Edits to a minibinder against DNA-3-methyladenine glycosylase II

The binder covers a surface of DNA-3-methyladenine glycosylase II from Parvularcula where the N-terminal segment of the chain lies beside helices and loops from the C-terminal part. This surface mixes nonpolar side chains with exposed backbone and a few charged groups. The binder has 90 residues and meets it mainly through its first helix, with further contacts from helices 2 and 4. All structures and changes in binding described here are predictions from a computational model, not experimental observations.

Target sequence: MASILEETGPPRWRARPSGFPGLARIIVEQQLSVASANAILARVNEATDDLSPEGFLVLGEEGPRALGLSRPKIRYIRALAEQVTSGTFDFSDLGTLPEDEASAKLEALLGVGRWTAAVYLLFCEGRRDLWPKGDVALLAAHQMAGGSFGRADLKTFDSWAEEAYAPHRGTAAHILWGKIAFERGRAPL

Starting binder sequence: MTYDEFEYLLFSVYISLIAFENNKEAKKKALKAFAKKLKKFSTDESQEELVSIVVKKVSELIEKYGDDINSKEFRKEFFSIFDEVEKMLQ

Predicted starting complex, target first:
């Protein structure tokens, strides 16, 4: 069957904008299909200045509902936009921190857990050694590579991957995401 | 073939090797797929020689470590191949 060595290109480090637009986009994407998230993002980008913090705040508390955002996600993104515009959170402060410290700063933000922080650092900041815990697609890609972890083993798989892929955990995540996307006929991440 | 492309393919082999428990045939299949991919991206005889050297090095590590693929020693030796390839591509 397909191996992890099927045709994919190298990881697209920094494939997404850094800063508020990058993190807000990932918050929108939480727990949605690619198709659903893209539809919402298209409306949000049109209604804002490509997800600028000021542009999002202009929509008010109810405007984003009409674009398809859930109330929790609106609360998360508005809180972030307020922190960015007031200067209480500055994305440039992440650039010199080690991966764990950068992740911890992001995880302190409302609505940002380990997965969201890891995805931001991997795709928006180009960090190389972080594992996005809780991602079932990474487990599925590992199974395609011949791994023996079942779906019920996600926590065990994450603990194993944290050790086995260090200090290249981000590279491993990118490769596995690319392999599962290729196998399912989707564009690479 | 660029260094980024080679690095990606080499690390893909590494991921495959550490996912396979005691399945020697799956390890051999991963190495064959790696060699095929590298040959596909080779642009001249000098790169084909590089591919042969790397495939030999990986094959030697598979034989040396067998079931101990997940060891710190295996990882260190496997990752030293990245340094060697970078020098060869300079």
């Amino acid at each position: 069957m397909a191996s992890i060595l099927e045709e994919t290109g190298p990881p697209r480090w920094r494939a997404r904008p850094s800063g508020f637009p990058g993190l807000a986009r990932i918050i929108v994407e939480q727990q949605l299909s690619v198709a659903s998230a893209n539809a919402i993002l298209a409306r949000v980008n049109e209604a804002t200045d490509d997800l600028s913090p000021e542009g999002f705040l202009v929509l008010g508390e109810e405007g984003p509902r009409a674009l398809g955002l859930s109330r929790p996600k609106i609360r998360y993104i508005r809180a972030l936009a307020e922190q960015v515009t007031s200067g209480t959170f500055d994305f440039s402060d992440l650039g010199t921190l080690p991966e764990d410290e950068a992740s911890a700063k992001l995880e302190a933000l409302l609505g940002v857990g380990r997965w969201t922080a890891a995805v931001y650092l991997l795709f928006c900041e180009g960090r190389r050694d972080l594992w996005p815990k809780g991602d079932v697609a990474l487990l599925a890609a590992h199974q395609m590579a011949g791994g023996s972890f079942g779906r019920a083993d996600l926590k065990t798989f994450d603990s194993w991957a944290e050790e086995a892929y260090a200090p290249h955990r981000g590279t491993a995540a990118h490769i596995l995401w690319g392999k599962i996307a290729f196998e399912r006929g989707r564009a690479p991440l | 073939m660029t260094y980024d492309e080679f690095e990606y393919l080499l690390f893909s082999v590494y991921i495959s090797l550490i996912a396979f428990e005691n399945n020697k045939e799956a390890k051999k299949k991963a190495l064959k797929a790696f060699a095929k991919k590298l040959k596909k991206f080779s642009t001249d005889e000098s790169q084909e020689e590089l591919v042969s050297i790397v495939v030999k090095k990986v094959s030697e590590l598979i034989e040396k470590y067998g079931d101990d693929i997940n060891s710190k020693e295996f990882r260190k030796e496997f990752f030293s191949i990245f340094d060697e390839v970078e020098k060869m591509l300079q």

Each design is made from the current lead, meaning the best design so far, and is compared with it. The starting binder is the first lead, and all edits are to the binder.

(1) With K37Y, in helix 2, predicted binding is reduced. The lysine lies against target L5 and E6 and forms a hydrogen bond to the backbone of L5. With tyrosine, the model cannot place the binder reliably, so no new contacts can be described. A rigid ring may be a poor substitute for a flexible chain that reaches the backbone. The starting binder remains the current lead.

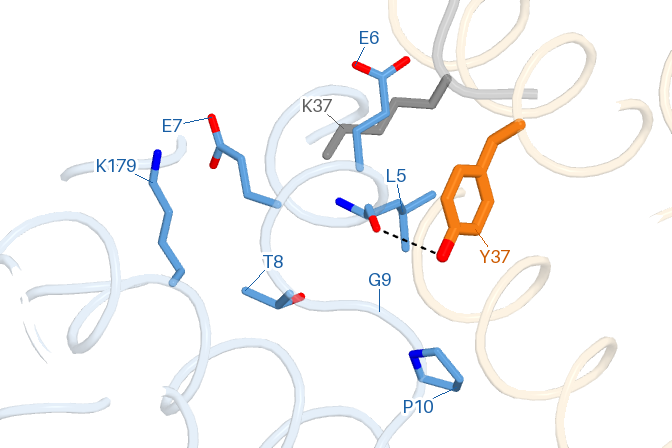
The K37Y edit near target L5 and E6, with the old side chain in gray, the new one in orange and target residues in blue. Dashes in these pictures mark polar contacts in a single prediction; some don't hold up in repeat predictions, and the text doesn't count them.

(2) F20N, in the loop after helix 1, makes the modelled interaction much stronger. The phenylalanine rests on target G146, whereas the asparagine makes a hydrogen bond to the backbone of target A145. Elsewhere, binder N70 gains a hydrogen bond to target W160. Glycine offers a large ring little to grip, and the exposed backbone at this helix end probably suits a small amide better. This design becomes the current lead.

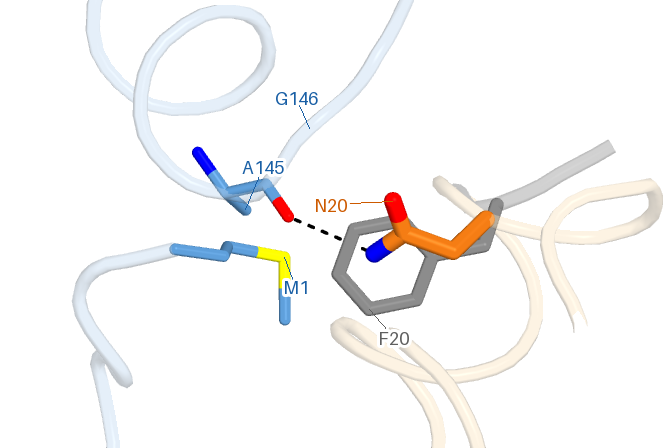
The F20N edit beside target A145 and G146.

(3) Computed binding goes down with A26Y, in helix 2. The alanine has no persistent contact with the target, while the tyrosine reaches target M1. The added contact does not explain the loss, although a chain terminus is often mobile and may offer little support to a bulky ring. The edit is not kept.

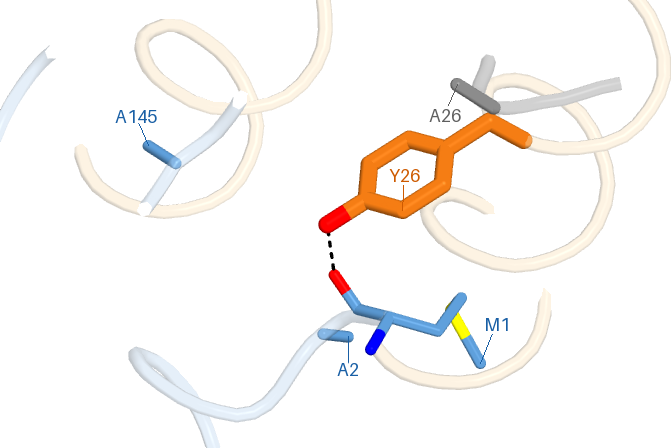
The A26Y edit with target M1, A2 and A145.

(4) A19L in helix 1 and A33V in helix 2 are made together, and predicted binding is improved. Binder A19 touches only target A145, but leucine extends to H142, G147 and W160 as well. At position 33, a marginal contact with target S3 and L5 becomes firmer packing against L5 and E6. Binder D4 also gains a salt bridge to target R128, and binder E7 gains a hydrogen bond and packing with target H168. Lost are the contacts of binder E5 with target P10, binder I18 with target Y165, and binder N70 with target W160. Both larger side chains plausibly fill space that alanine leaves empty, but this design alone cannot divide the credit. Both edits pass into the current lead.

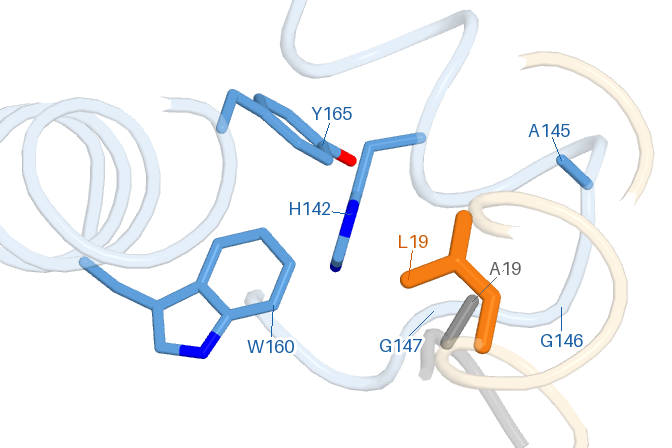
The A19L edit among target H142, A145, G146, G147, W160 and Y165.

(5) L19K makes the modelled interaction much weaker. The leucine sits among target H142, A145, G147 and W160, and with lysine no dependable arrangement of the complex emerges. A likely reason is that a charged amine is costly to bury in a recess that suits a branched hydrocarbon. The current lead keeps L19.

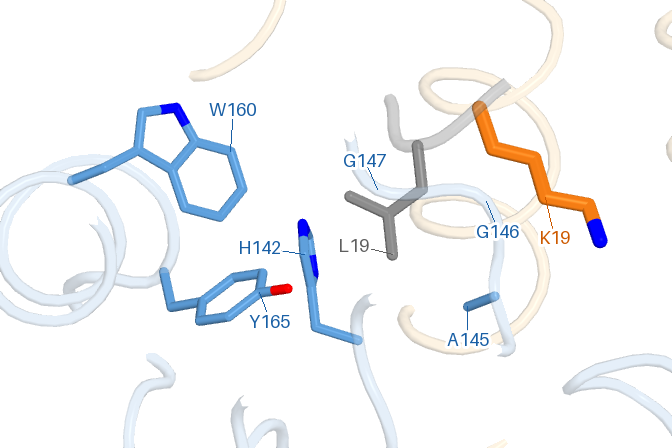
The L19K edit near target H142, A145, G147 and W160.

(6) When L19A restores the original alanine, computed binding goes down. Of the leucine's partners, only target A145 remains in contact. Binder E7 also loses its packing with target H168 and T171 and its hydrogen bond to T171, while binder I18 and F79 gain contacts with target Y165 and H168, respectively. Because V33 is still present, this design shows that leucine contributes in its own right, probably by filling the recess. It does not establish what V33 adds. The current lead stands.

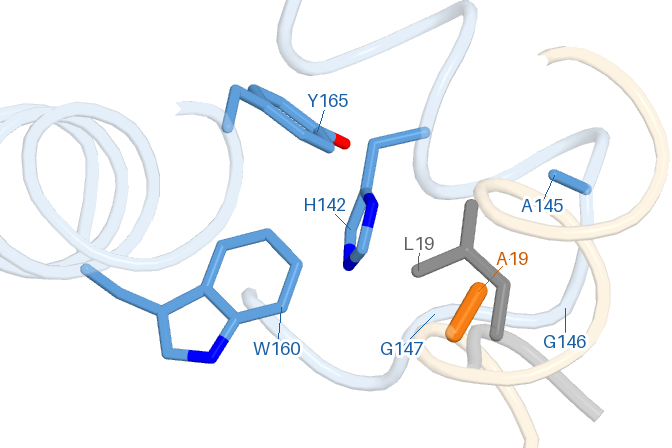
The L19A edit with target H142, A145, G147 and W160.

(7) Predicted binding is reduced by E7Q, in helix 1. The glutamate forms a salt bridge with target R128, and both lies against and hydrogen-bonds to target H168 and T171. Glutamine retains only the hydrogen bond to H168, and a new contact between binder K37 and target E6 does not compensate. Since the two side chains are nearly the same size, the carboxylate appears to matter, with its charge and two accepting oxygens suiting this polar cluster. E7 is retained.

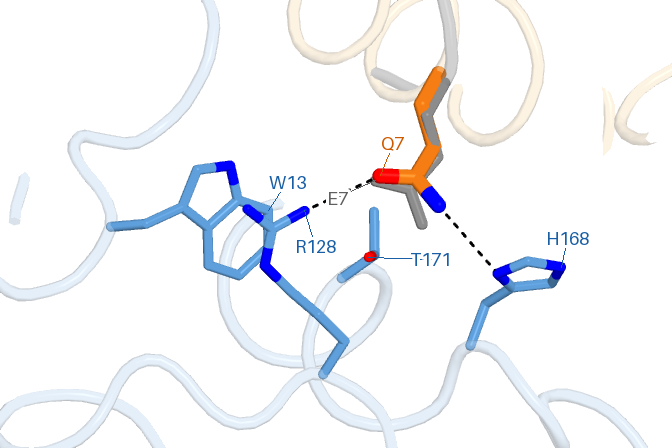
The E7Q edit facing target R128, H168 and T171.

(8) K29R, in helix 2, leaves predicted binding essentially unchanged. Lysine and arginine each form a salt bridge with target E6, so either long, positive side chain seems adequate here. The current lead keeps K29.

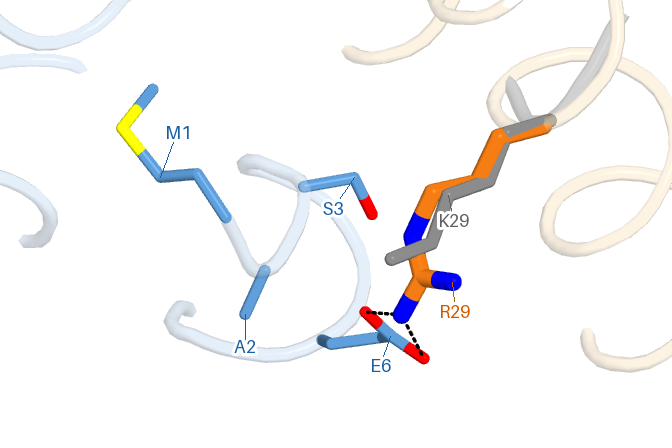
The K29R edit near target S3 and E6.

(9) With I18A, in helix 1, computed binding goes down sharply. The isoleucine lies against target W160, and alanine makes no lasting contact with the target. Binder Y14 and I15 also lose their packing against target Y165, and binder E7 its packing against target T171. These wider losses suggest that I18 both covers the tryptophan and helps to seat the rest of the helix. The edit is discarded.

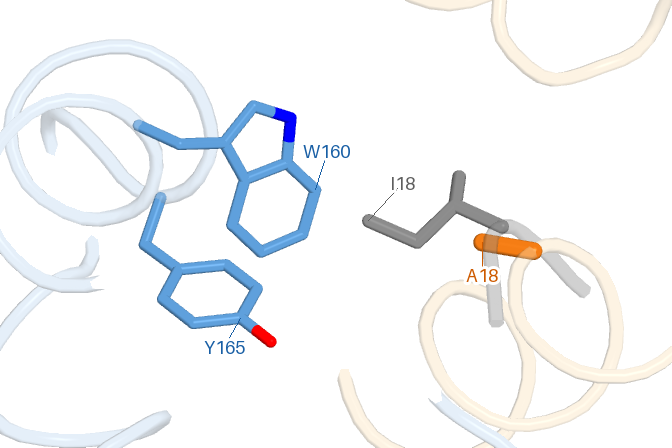
The I18A edit beside target W160 and Y165.

(10) Y14V in helix 1 and N70W in a loop together make the modelled interaction much weaker. In the current lead, binder Y14 forms a hydrogen bond to the backbone of target A164 and rests against target Y165, while binder N70 only grazes target W160. The edited binder has no reliably predicted position on the target. Valine lacks the reach and hydroxyl of tyrosine, and tryptophan could crowd the edge of the interface, but the two effects cannot be separated. Neither edit is kept.

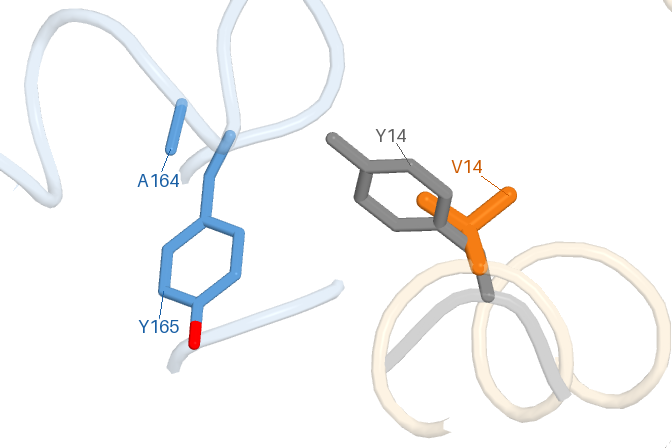
The Y14V edit next to target A164 and Y165.

(11) Predicted binding is greatly reduced by R75F, in helix 4. The arginine forms a salt bridge with target E163, whereas the phenylalanine lies against target A164. Binder F79 gains a contact with target H168, and binder E7 loses its packing against that residue. A rigid, nonpolar ring probably fits this polar edge less well than a flexible, charged chain. The current lead keeps R75.

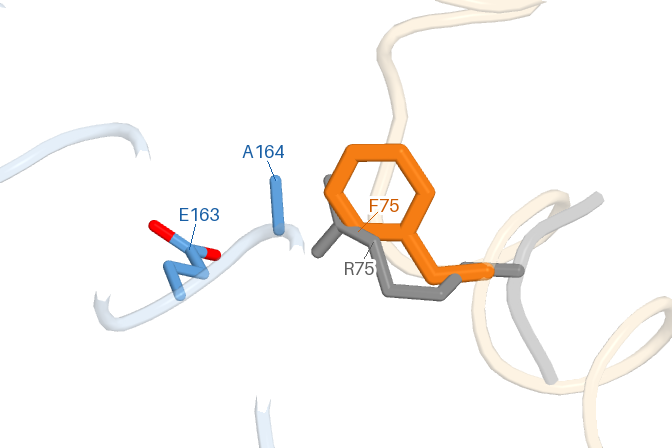
The R75F edit with target E163 and A164.

(12) With F11I, in helix 1, computed binding goes up. Isoleucine keeps the phenylalanine's contacts with target H168, T171, A172 and I175, giving up only Y165. Elsewhere, binder I15 now reaches target L176, binder L19 reaches target G146, and binder F79 meets target H168. The smaller side chain may let the helix settle more closely on the target. The gain comes despite the loss of two salt bridges, from binder E7 to target R128 and from binder R75 to target E163, so neither appears indispensable. This design becomes the current lead.

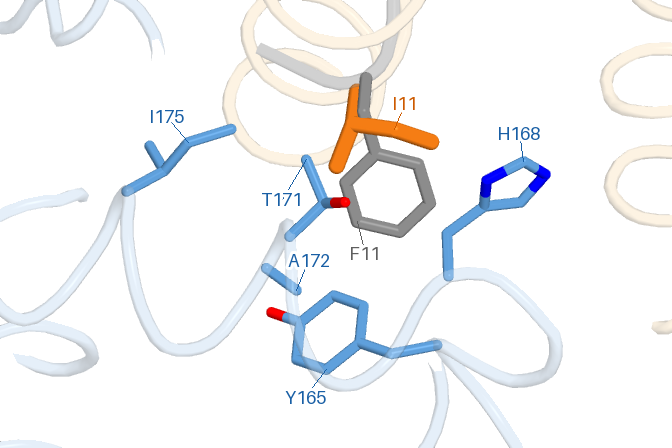
The F11I edit against target Y165, H168, T171, A172 and I175.

(13) E7M combined with I11F makes the modelled interaction much weaker. Methionine holds none of the hydrogen bonds or packing that glutamate makes with target H168 and T171. The restored phenylalanine regains target Y165 and binder E5 touches target P10, but binder I15 loses target L176. Design 12 already favors isoleucine over phenylalanine, and removing the polar contacts at position 7 probably adds to the loss. The current lead is retained.

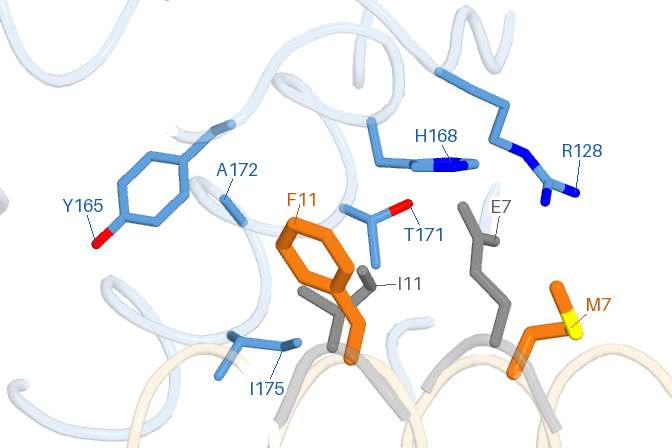
The I11F and E7M edits with target R128, Y165, H168, T171, A172 and I175.

(14) Computed binding stays about level with A26E, in helix 2. Both alanine and glutamate only brush target M1. Binder E7 regains its salt bridge with target R128, without evident benefit. Position 26 seems peripheral, tolerating glutamate although the tyrosine of design 3 is unfavorable. The edit is not carried forward.

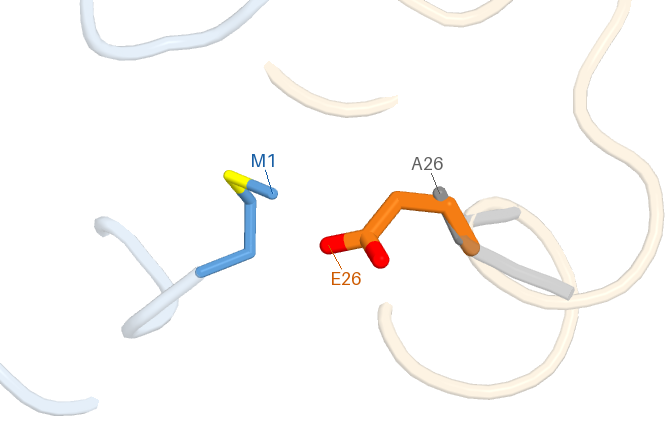
The A26E edit near target M1.

(15) When E7Y and R75M are made together, predicted binding is greatly reduced. Like the glutamate, the tyrosine lies against and hydrogen-bonds to target H168 and T171, and it also touches target R128. Methionine rests on target A164, as the arginine does in the current lead. Binder I18 gains target Y165, but binder Y8 loses a hydrogen bond to the backbone of target G9, and binder L19 loses target G146. These modest changes do not readily explain so large a drop. Each edit removes a charge, as in designs 7 and 11, but neither can be singled out. Both are discarded.

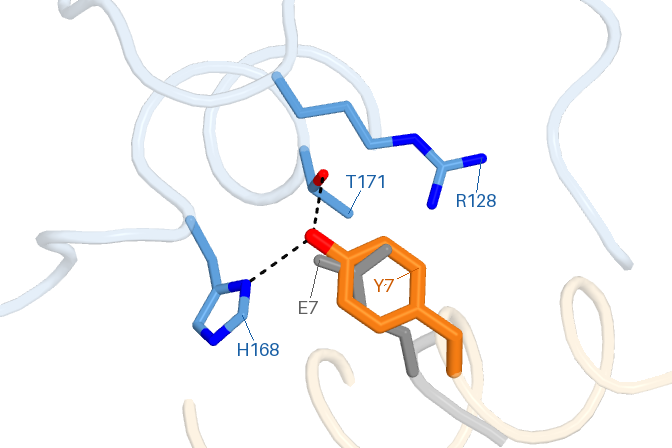
The E7Y edit facing target R128, H168 and T171.

(16) L9V, in helix 1, leaves the modelled interaction about as strong as before. The leucine hardly reaches target L5, whereas the valine sits against it. Binder Y8 also gains a contact with target L5 and binder V33 with target S3, while binder V13 loses target L5. Packing around this part of the target appears to be redistributed with no net gain. The current lead keeps L9.

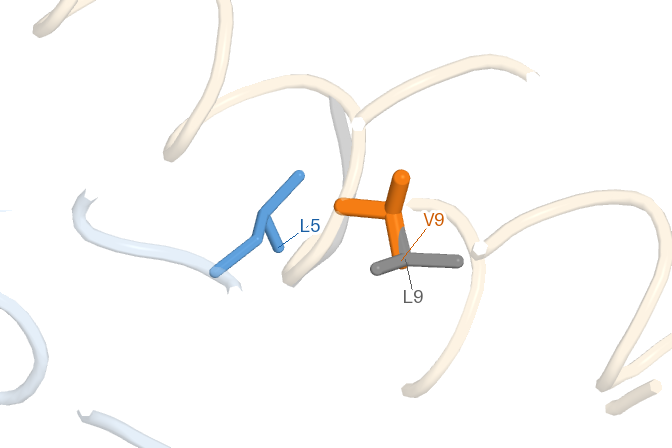
The L9V edit beside target L5.

(17) Computed binding goes down with the pair Y8T and L19Q, both in helix 1. Binder Y8 spreads across target T8, G9, P10, P11 and I175, forming hydrogen bonds to T8 and to the backbone of T8 and G9. Threonine keeps only the packing with target P10 and I175. Glutamine at position 19 makes a hydrogen bond to target H142 and touches A145, but gives up G146, G147 and W160. Binder N20 also loses its hydrogen bond to target A145, and binder V33 its contact with target E6. Binder I18 gains target Y165, and binder R75 regains its salt bridge with target E163. Both edits reduce the surface covered, so either or both could cause the loss. Neither is kept.

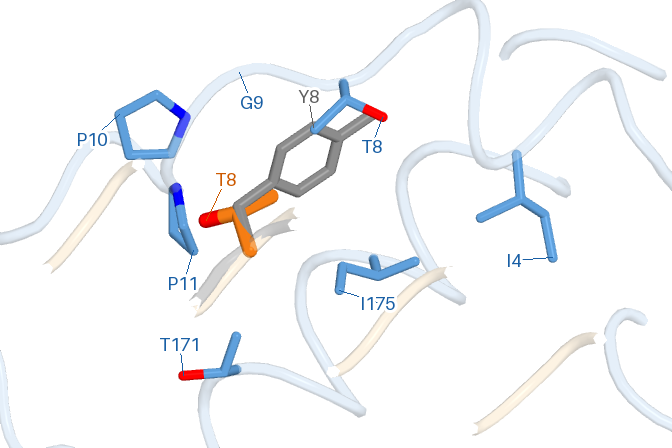
The Y8T edit with target T8, G9, P10, P11 and I175.

(18) With R75K, in helix 4, predicted binding is about the same. The arginine rests on target A164, while the lysine forms hydrogen bonds to the backbone of target E163 and A166. Taken with design 11, this suggests that the site suits a flexible, positive side chain without requiring one particular contact. The current lead keeps R75.

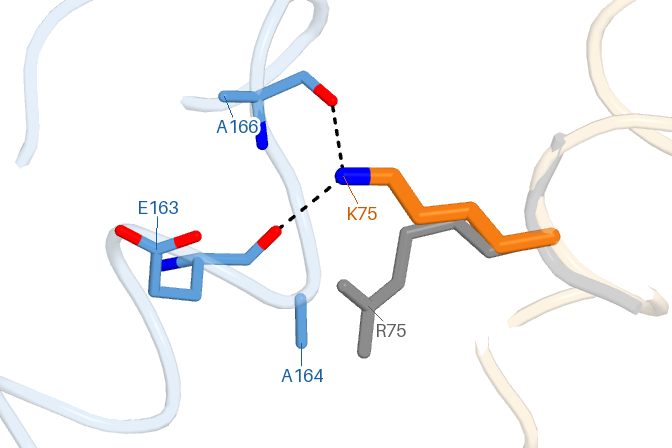
The R75K edit near target E163, A164 and A166.

The best design overall is design 12, which carries F11I, A19L, F20N and A33V. Its predicted binding is greatly improved over that of the starting binder, and its interface is modelled with confidence.

Final binder sequence: MTYDEFEYLLISVYISLILNENNKEAKKKALKVFAKKLKKFSTDESQEELVSIVVKKVSELIEKYGDDINSKEFRKEFFSIFDEVEKMLQ

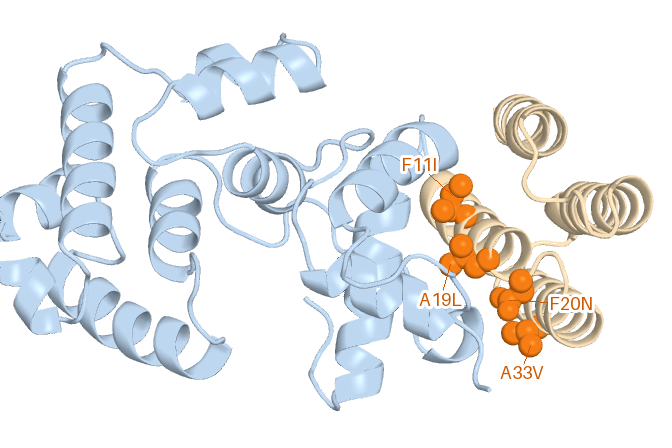
The whole final complex, with the target in pale blue, the binder in pale orange and the side chains that differ from the start as orange spheres.

For this target, the predictions favor a first helix with well-fitted aliphatic side chains at its center. Binder I11 and I15 cover the patch around target A172 and I175, with isoleucine preferred to phenylalanine at position 11. Binder I18 covers target W160, and binder L19 fills the recess formed by target H142, A145, G146, G147 and W160. Binder V33 lies against target L5 and E6, although its separate contribution is untested.

Around this core, the predictions favor polar groups that match their partners: glutamate at binder position 7 for target H168 and T171, asparagine at 20 for the backbone of target A145, lysine at 37 for the backbone of target L5, and arginine or lysine at 75 near target E163. Binder Y8 and Y14 combine packing with hydrogen bonds to the target backbone and seem worth keeping, though each is replaced only alongside another edit. Modelled binding tolerates conservative changes at binder positions 9 and 29. The changes to avoid are alanine at 18 or 19, lysine at 19, removal of the carboxylate at 7, and aromatic rings at 20, 26, 37 or 75.